Changing a nanobody's interface with an Actinomyces DUF192 protein

Target, a DUF192 domain-containing protein from Actinomyces: MSAQKDGAGNGGSPSVKTPTWAPTGAPPEVLVVDGRVTDVPLWRARKRKERNTGLLGTDGLHGALWIESCNWIHTFGMRYDIDVVYINRRGLVVAVTTAARRRLGAPRFSAHSVIEMEAGHAALAGIREGSTCRATKHD

Starting nanobody, numbered sequentially along the chain: EVQLVESGGGLVQPGRSLTLSCAASGSTFSNYIDGWYRQAPGKQRELVAAIFGTILQYADSVKGRFTISRDNAKNSIYLQMNSLRPEDTALYYCARLDPDSRFSGYWGQGTQVTVSS

Predicted structure:
Amino acid sequence: MSAQKDGAGNGGSPSVKTPTWAPTGAPPEVLVVDGRVTDVPLWRARKRKERNTGLLGTDGLHGALWIESCNWIHTFGMRYDIDVVYINRRGLVVAVTTAARRRLGAPRFSAHSVIEMEAGHAALAGIREGSTCRATKHD
Amino acid sequence: EVQLVESGGGLVQPGRSLTLSCAASGSTFSNYIDGWYRQAPGKQRELVAAIFGTILQYADSVKGRFTISRDNAKNSIYLQMNSLRPEDTALYYCARLDPDSRFSGYWGQGTQVTVSS
Repeated sequence: MSAQKDGAGNGGSPSVKTPTWAPTGAPPEVLVVDGRVTDVPLWRARKRKERNTGLLGTDGLHGALWIESCNWIHTFGMRYDIDVVYINRRGLVVAVTTAARRRLGAPRFSAHSVIEMEAGHAALAGIREGSTCRATKHD
Repeated sequence: EVQLVESGGGLVQPGRSLTLSCAASGSTFSNYIDGWYRQAPGKQRELVAAIFGTILQYADSVKGRFTISRDNAKNSIYLQMNSLRPEDTALYYCARLDPDSRFSGYWGQGTQVTVSS
């Protein structure tokens, strides 16, 4: 049974805004863009199950998900559109795309990992092709 | 383990047609996301067409000319390519992805399509 409510008034029904495989609460890391520590909460998917699941089963994400060992994605099963930031081994952003739901993407063979965010949020964080991204612990 | 083998490529004149086939093996019958990609020299690999259940996706450059289809009984994926143009020249790859996995999929070895007078 869906927790969705009628109306766009952001009613009190909870939705899932963190990865389903992560502990509840804020992740311990935040995103760093071009050397600037941001306030964007950052989850890391390292284990095979975490990477396979990604953001499936969520209604959004207030933050970013860094999926390691990934250069190719699809959005079948996703409930919302996402930005996909493709990152090489040195943390350099080699491409930024927006993926609509129910789409198969193209691989980026120069990428080592991807960061996924709600659509539009990569730009808000200052991420563009040529940026650098890394993770750091929150103070 | 999934294995994919493409066939049907070749040299053809502009305006002609080709049908590419991709035979899949080693997989269970399940709902896979299947796609055709192509890569021309010096270019990135691009999606040409994808099929998942009744959902179809085509690159803008091939809409109206190419058709993807799947025969579940033969575990095969097809790309009908009509009105071929020189810019369709590329190595064409079949790909298969598990919809329950965000990061993993399988590639074939590719089949060459060359469109030239």

All structures and binding effects here are computer predictions rather than measurements.

1. Changing the nanobody's phenylalanine 52 to isoleucine in CDR2 and phenylalanine 103 to aspartate in CDR3 is predicted to impair binding. Ile52 still meets target Phe76. Asp103 forms a salt bridge with target Arg51 but gives up the ring's packing against Arg51, Asn52 and Cys70, possibly a poor exchange. The starting sequence remains the baseline.

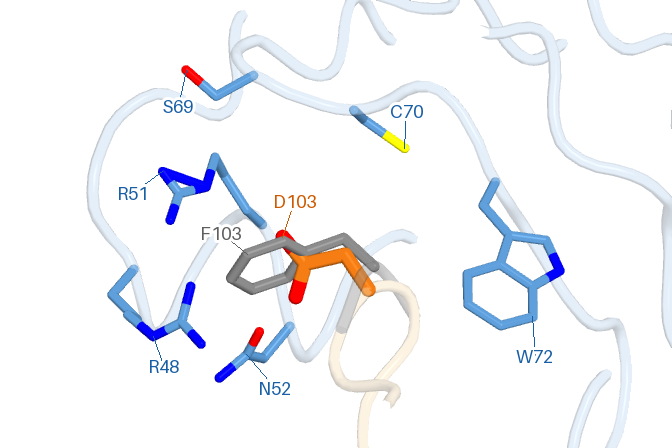
Phenylalanine 103 to aspartate near target Arg51, Asn52 and Cys70, with the old side chain gray, the new orange and the target blue. Throughout, dashed lines are the polar contacts of just the one model drawn; a bond that most other predictions lack is treated as absent in the text.

2. With isoleucine 55 to lysine in CDR2 and serine 101 to valine in CDR3, the design is a poorer predicted binder. Lys55 loses contact with target Phe76, and Val101 lacks the hydroxyl that hydrogen-bonds to target Asn52. Either loss could matter, and neither change is kept.

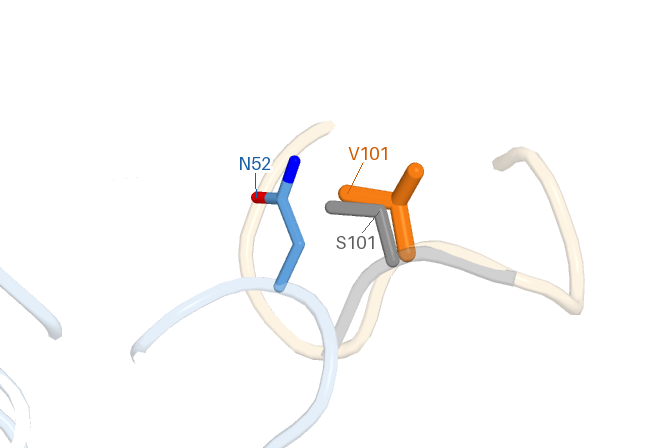
Serine 101 to valine beside target Asn52.

3. Two CDR3 changes, leucine 97 to threonine and phenylalanine 103 to threonine, are predicted to stabilize the complex. Position 97 trades target Trp72 and Leu104 for His74. Thr103 rests against target Arg51, Ile67 and Cys70 and hydrogen-bonds to the Arg51 backbone, so it may suit this partly polar site by combining both interactions. This becomes the baseline.

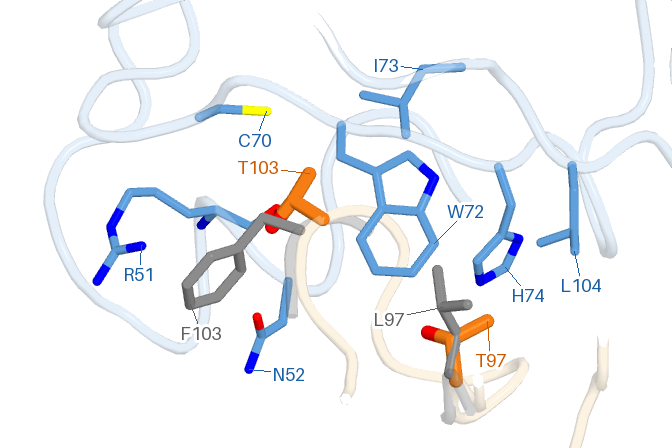
Leucine 97 to threonine and phenylalanine 103 to threonine, with target Arg51, Trp72 and His74.

4. Changing aspartate 100 to glutamate and serine 104 to phenylalanine in CDR3 is predicted to impair binding severely. Both positions only graze the target before and after, so the contacts do not explain the drop. The baseline stands.

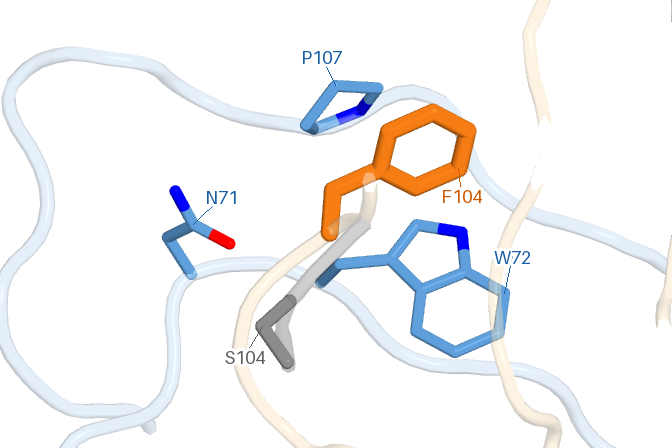
Serine 104 to phenylalanine near target Asn71, Trp72 and Pro107, with the old binder overlaid on the new pose.

5. Isoleucine 33 to threonine in CDR1, with alanine 50 to valine in CDR2, gives a much poorer predicted binder and is dropped. In the baseline, both residues touch target Leu104, and Ile33 also meets His74 and Phe76. The variant cannot be placed reliably, so added polarity or crowding at this hydrophobic patch is only a possible explanation.

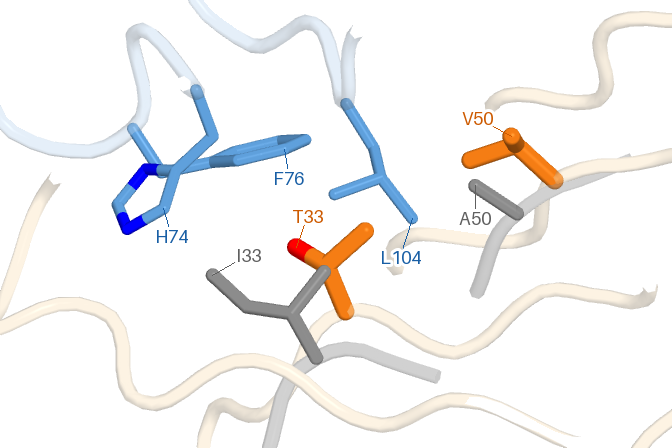
Isoleucine 33 to threonine and alanine 50 to valine, with target His74, Phe76 and Leu104.

6. In CDR3, proline 99 to valine and glycine 105 to alanine are predicted to improve binding. The old residues hardly reach the target, whereas Val99 sits against its Phe76 and Ala105 against its Trp72. Binder Thr97 also gains contact with Trp72, while Tyr37, Ala95 and Trp107 stop packing there. Small nonpolar groups plausibly suit these aromatic rings, and both changes join the baseline.

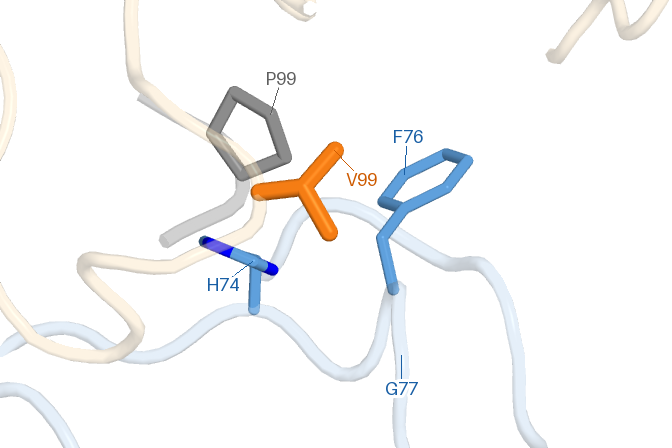
Proline 99 to valine near target His74, Phe76 and Gly77.

7. Glutamine 57 to leucine in CDR2 and arginine 102 to glutamate in CDR3 are predicted to destabilize the complex greatly. In the baseline, which stays, Gln57 hydrogen-bonds to the backbone of target Leu104, and binder Arg102 forms a salt bridge with target Glu116. Leucine cannot make that side-chain bond and glutamate might repel Glu116, though the new pose is too uncertain to tell.

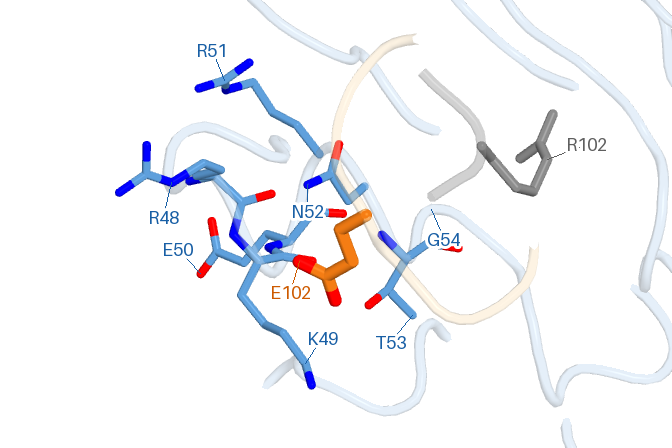
Arginine 102 to glutamate near target Arg51, Asn52 and Gly54, with the variant overlaid on the earlier pose.

8. Changing aspartate 98 to threonine and serine 104 to threonine in CDR3 yields a better predicted binder, the new baseline. Position 98 keeps its backbone hydrogen bond to target His74. Thr104 retains the bond that serine now makes to target Asn52 and adds another through its backbone. Threonine's branching may steady the loop, but the two contributions cannot be separated.

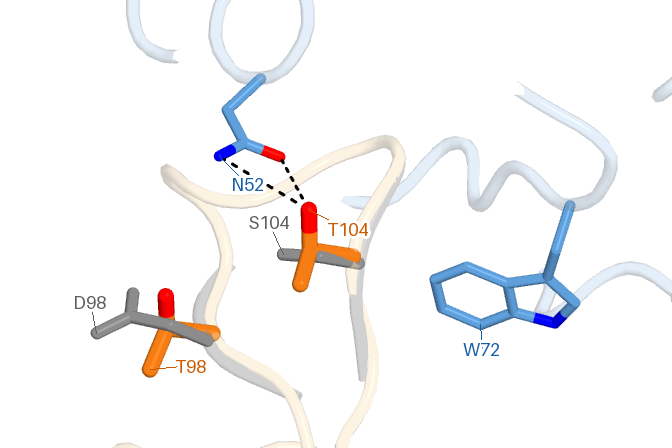
Aspartate 98 to threonine and serine 104 to threonine, with target Asn52 and Trp72.

9. Arginine 102 to serine with alanine 105 to valine is predicted to impair binding. Ser102 preserves the backbone bonds to target Asn52 and His74, but loses the Glu116 salt bridge and packing against Leu56, His74 and Met78. Val105 still touches target Trp72, making serine's short reach the likelier cause. Both are discarded.

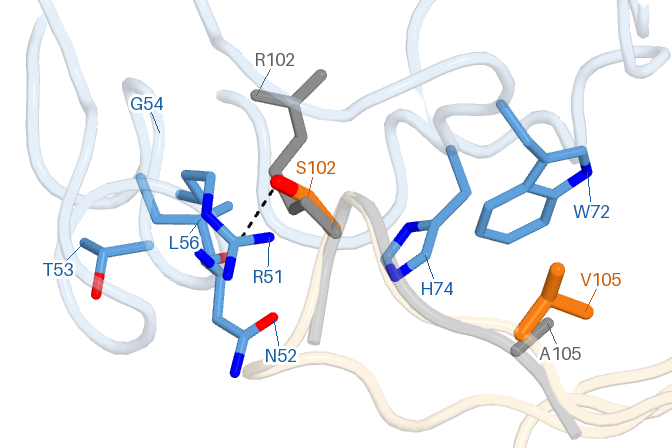
Arginine 102 to serine and alanine 105 to valine, with target Asn52, Leu56 and Trp72.

10. The design with arginine 102 to tyrosine and threonine 103 to tyrosine is a far poorer predicted binder. Tyr102 packs broadly and hydrogen-bonds to target Glu116, yet loses the salt bridge and the bonds to target His74. Tyr103 bonds to target Arg51 but no longer to Asn52. Aromatic bulk apparently cannot replace this polar network, and the baseline holds.

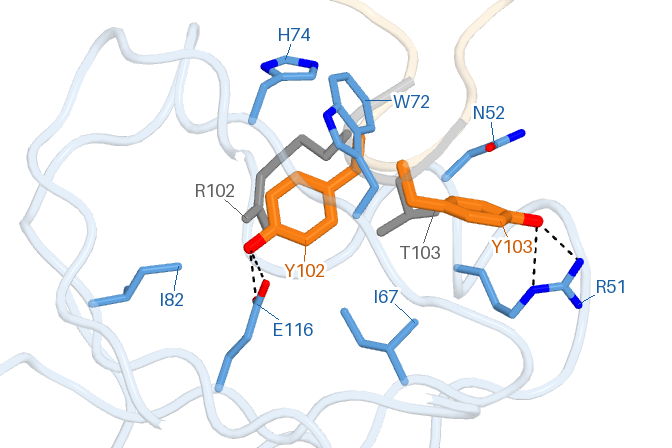
Arginine 102 to tyrosine and threonine 103 to tyrosine, with target Arg51, His74 and Glu116.

11. Changing threonine 103 to proline and threonine 104 to valine is predicted to destabilize the complex strongly. Both hydroxyls disappear, as do these positions' hydrogen bonds to target Arg51 and Asn52. Val104 instead lies against target Trp72, Ile73 and His74, with a backbone bond to Trp72, which suggests a shifted loop. Neither change is retained.

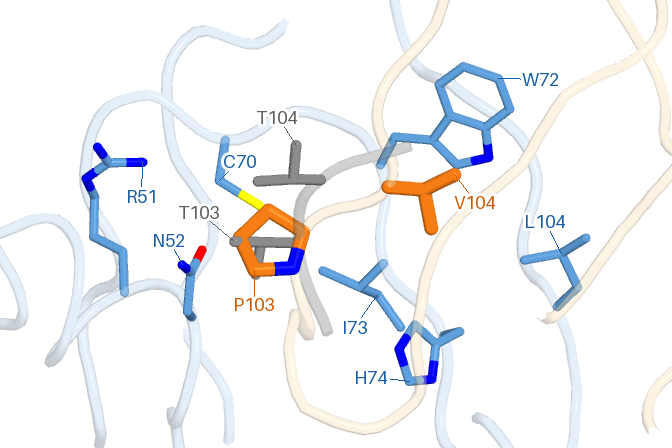
Threonine 103 to proline and threonine 104 to valine, with target Arg51, Asn52 and Trp72.

12. Together, arginine 102 to valine and threonine 104 to glycine make a much poorer predicted binder. Val102 still touches target Leu56 and His74 but misses Met78 and Glu116. Gly104 loses the bonds to target Asn52 and may also loosen the loop. The baseline is unchanged.

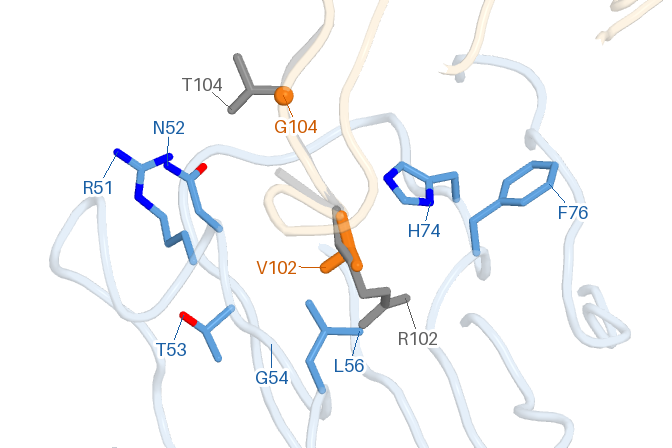
Arginine 102 to valine and threonine 104 to glycine, with target Asn52, Leu56 and His74.

13. Arginine 102 to glutamine and alanine 105 to glycine are predicted to impair binding and are set aside. Gln102 reaches target Glu116, but offers a neutral hydrogen bond in place of a salt bridge and leaves Met78 behind. Gly105 lacks the methyl group that meets target Trp72. Both losses may contribute.

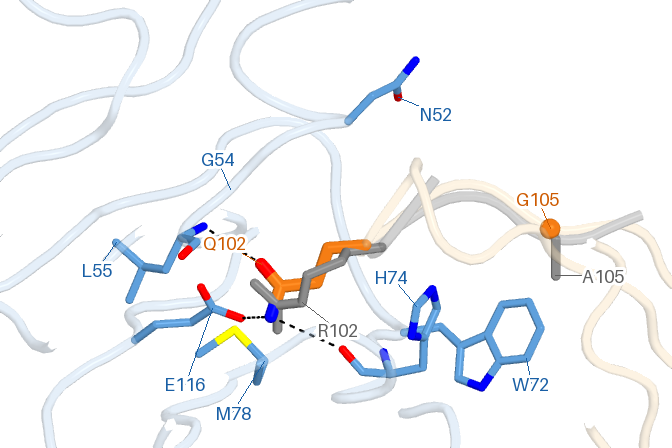
Arginine 102 to glutamine and alanine 105 to glycine, with target Trp72, Met78 and Glu116.

14. Pairing arginine 102 to serine with threonine 104 to serine is predicted to destabilize the complex. Ser102 again falls short of target Glu116 and Met78, while Ser104 keeps its side-chain bond to target Asn52 but loses the backbone one. That surviving hydroxyl bond may help explain a milder drop than in design 12. The baseline stays.

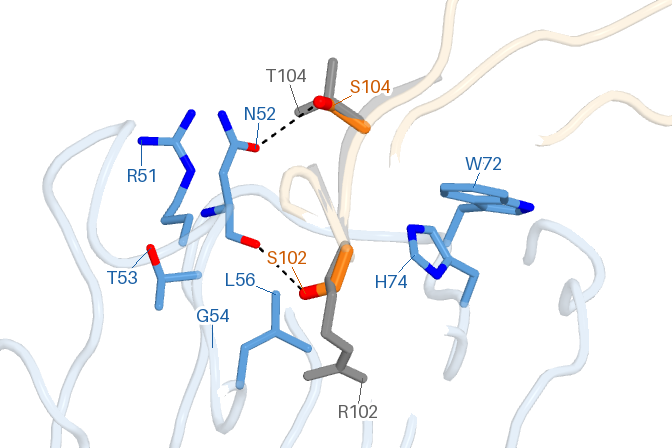
Arginine 102 to serine and threonine 104 to serine, with target Asn52, Leu56 and His74.

15. Threonine 103 to phenylalanine with threonine 104 to serine gives a poorer predicted binder. The ring reaches more of the target, including Gly54, Ile73 and Glu116, but binder positions 102, 103 and 104 all lose hydrogen bonds to target Asn52. The extra packing seems not to compensate.

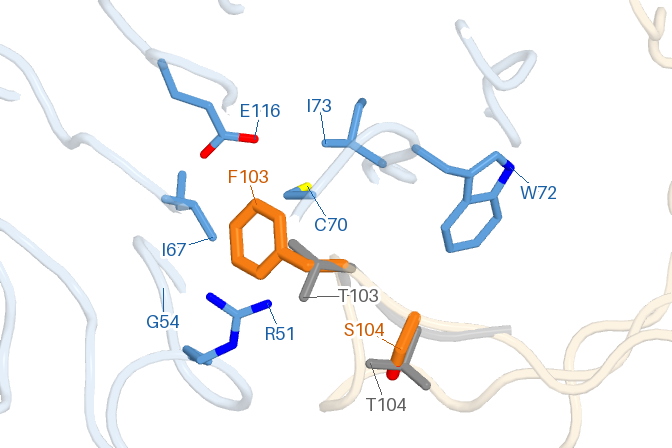
Threonine 103 to phenylalanine and threonine 104 to serine, with target Arg51, Ile67 and Trp72.

Design 8, which carries forward the changes from designs 3 and 6, is the best overall and a far better predicted binder than the start, with a confidently modelled interface: EVQLVESGGGLVQPGRSLTLSCAASGSTFSNYIDGWYRQAPGKQRELVAAIFGTILQYADSVKGRFTISRDNAKNSIYLQMNSLRPEDTALYYCARTTVDSRTTAYWGQGTQVTVSS

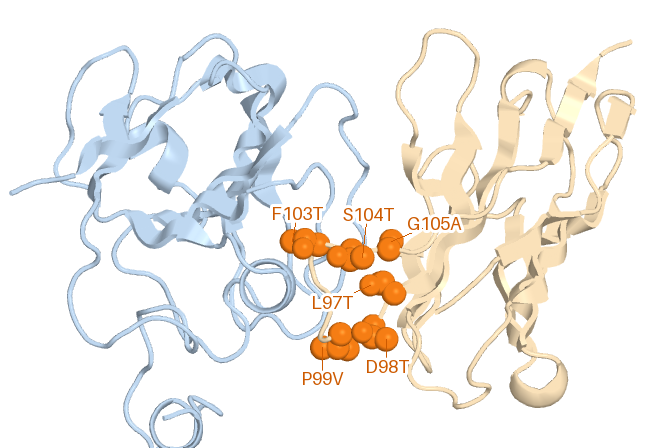
The final complex, with the target pale blue, the binder pale orange and side chains that differ from the start as orange spheres.

Against this target, the predictions favor a CDR3 that combines hydrogen bonding with compact packing. Binder position 102 appears to need arginine, whose length and charge span target Leu56, Met78 and Glu116. Threonines at binder 103 and 104 bond to target Asn52, while binder Thr97, Thr98, Val99 and Ala105 engage target Trp72, His74 and Phe76. Since changes come in pairs, these individual preferences are inferences.

Outside that loop, the predictions favor keeping the binder's nonpolar Ile33, Ala50, Phe52 and Ile55 around target Phe76 and Leu104, along with its hydrogen-bonding Tyr37 and Gln57. They argue against replacing binder Arg102, making that hydrophobic patch more polar, or trading the bonds to target Asn52 for bulk.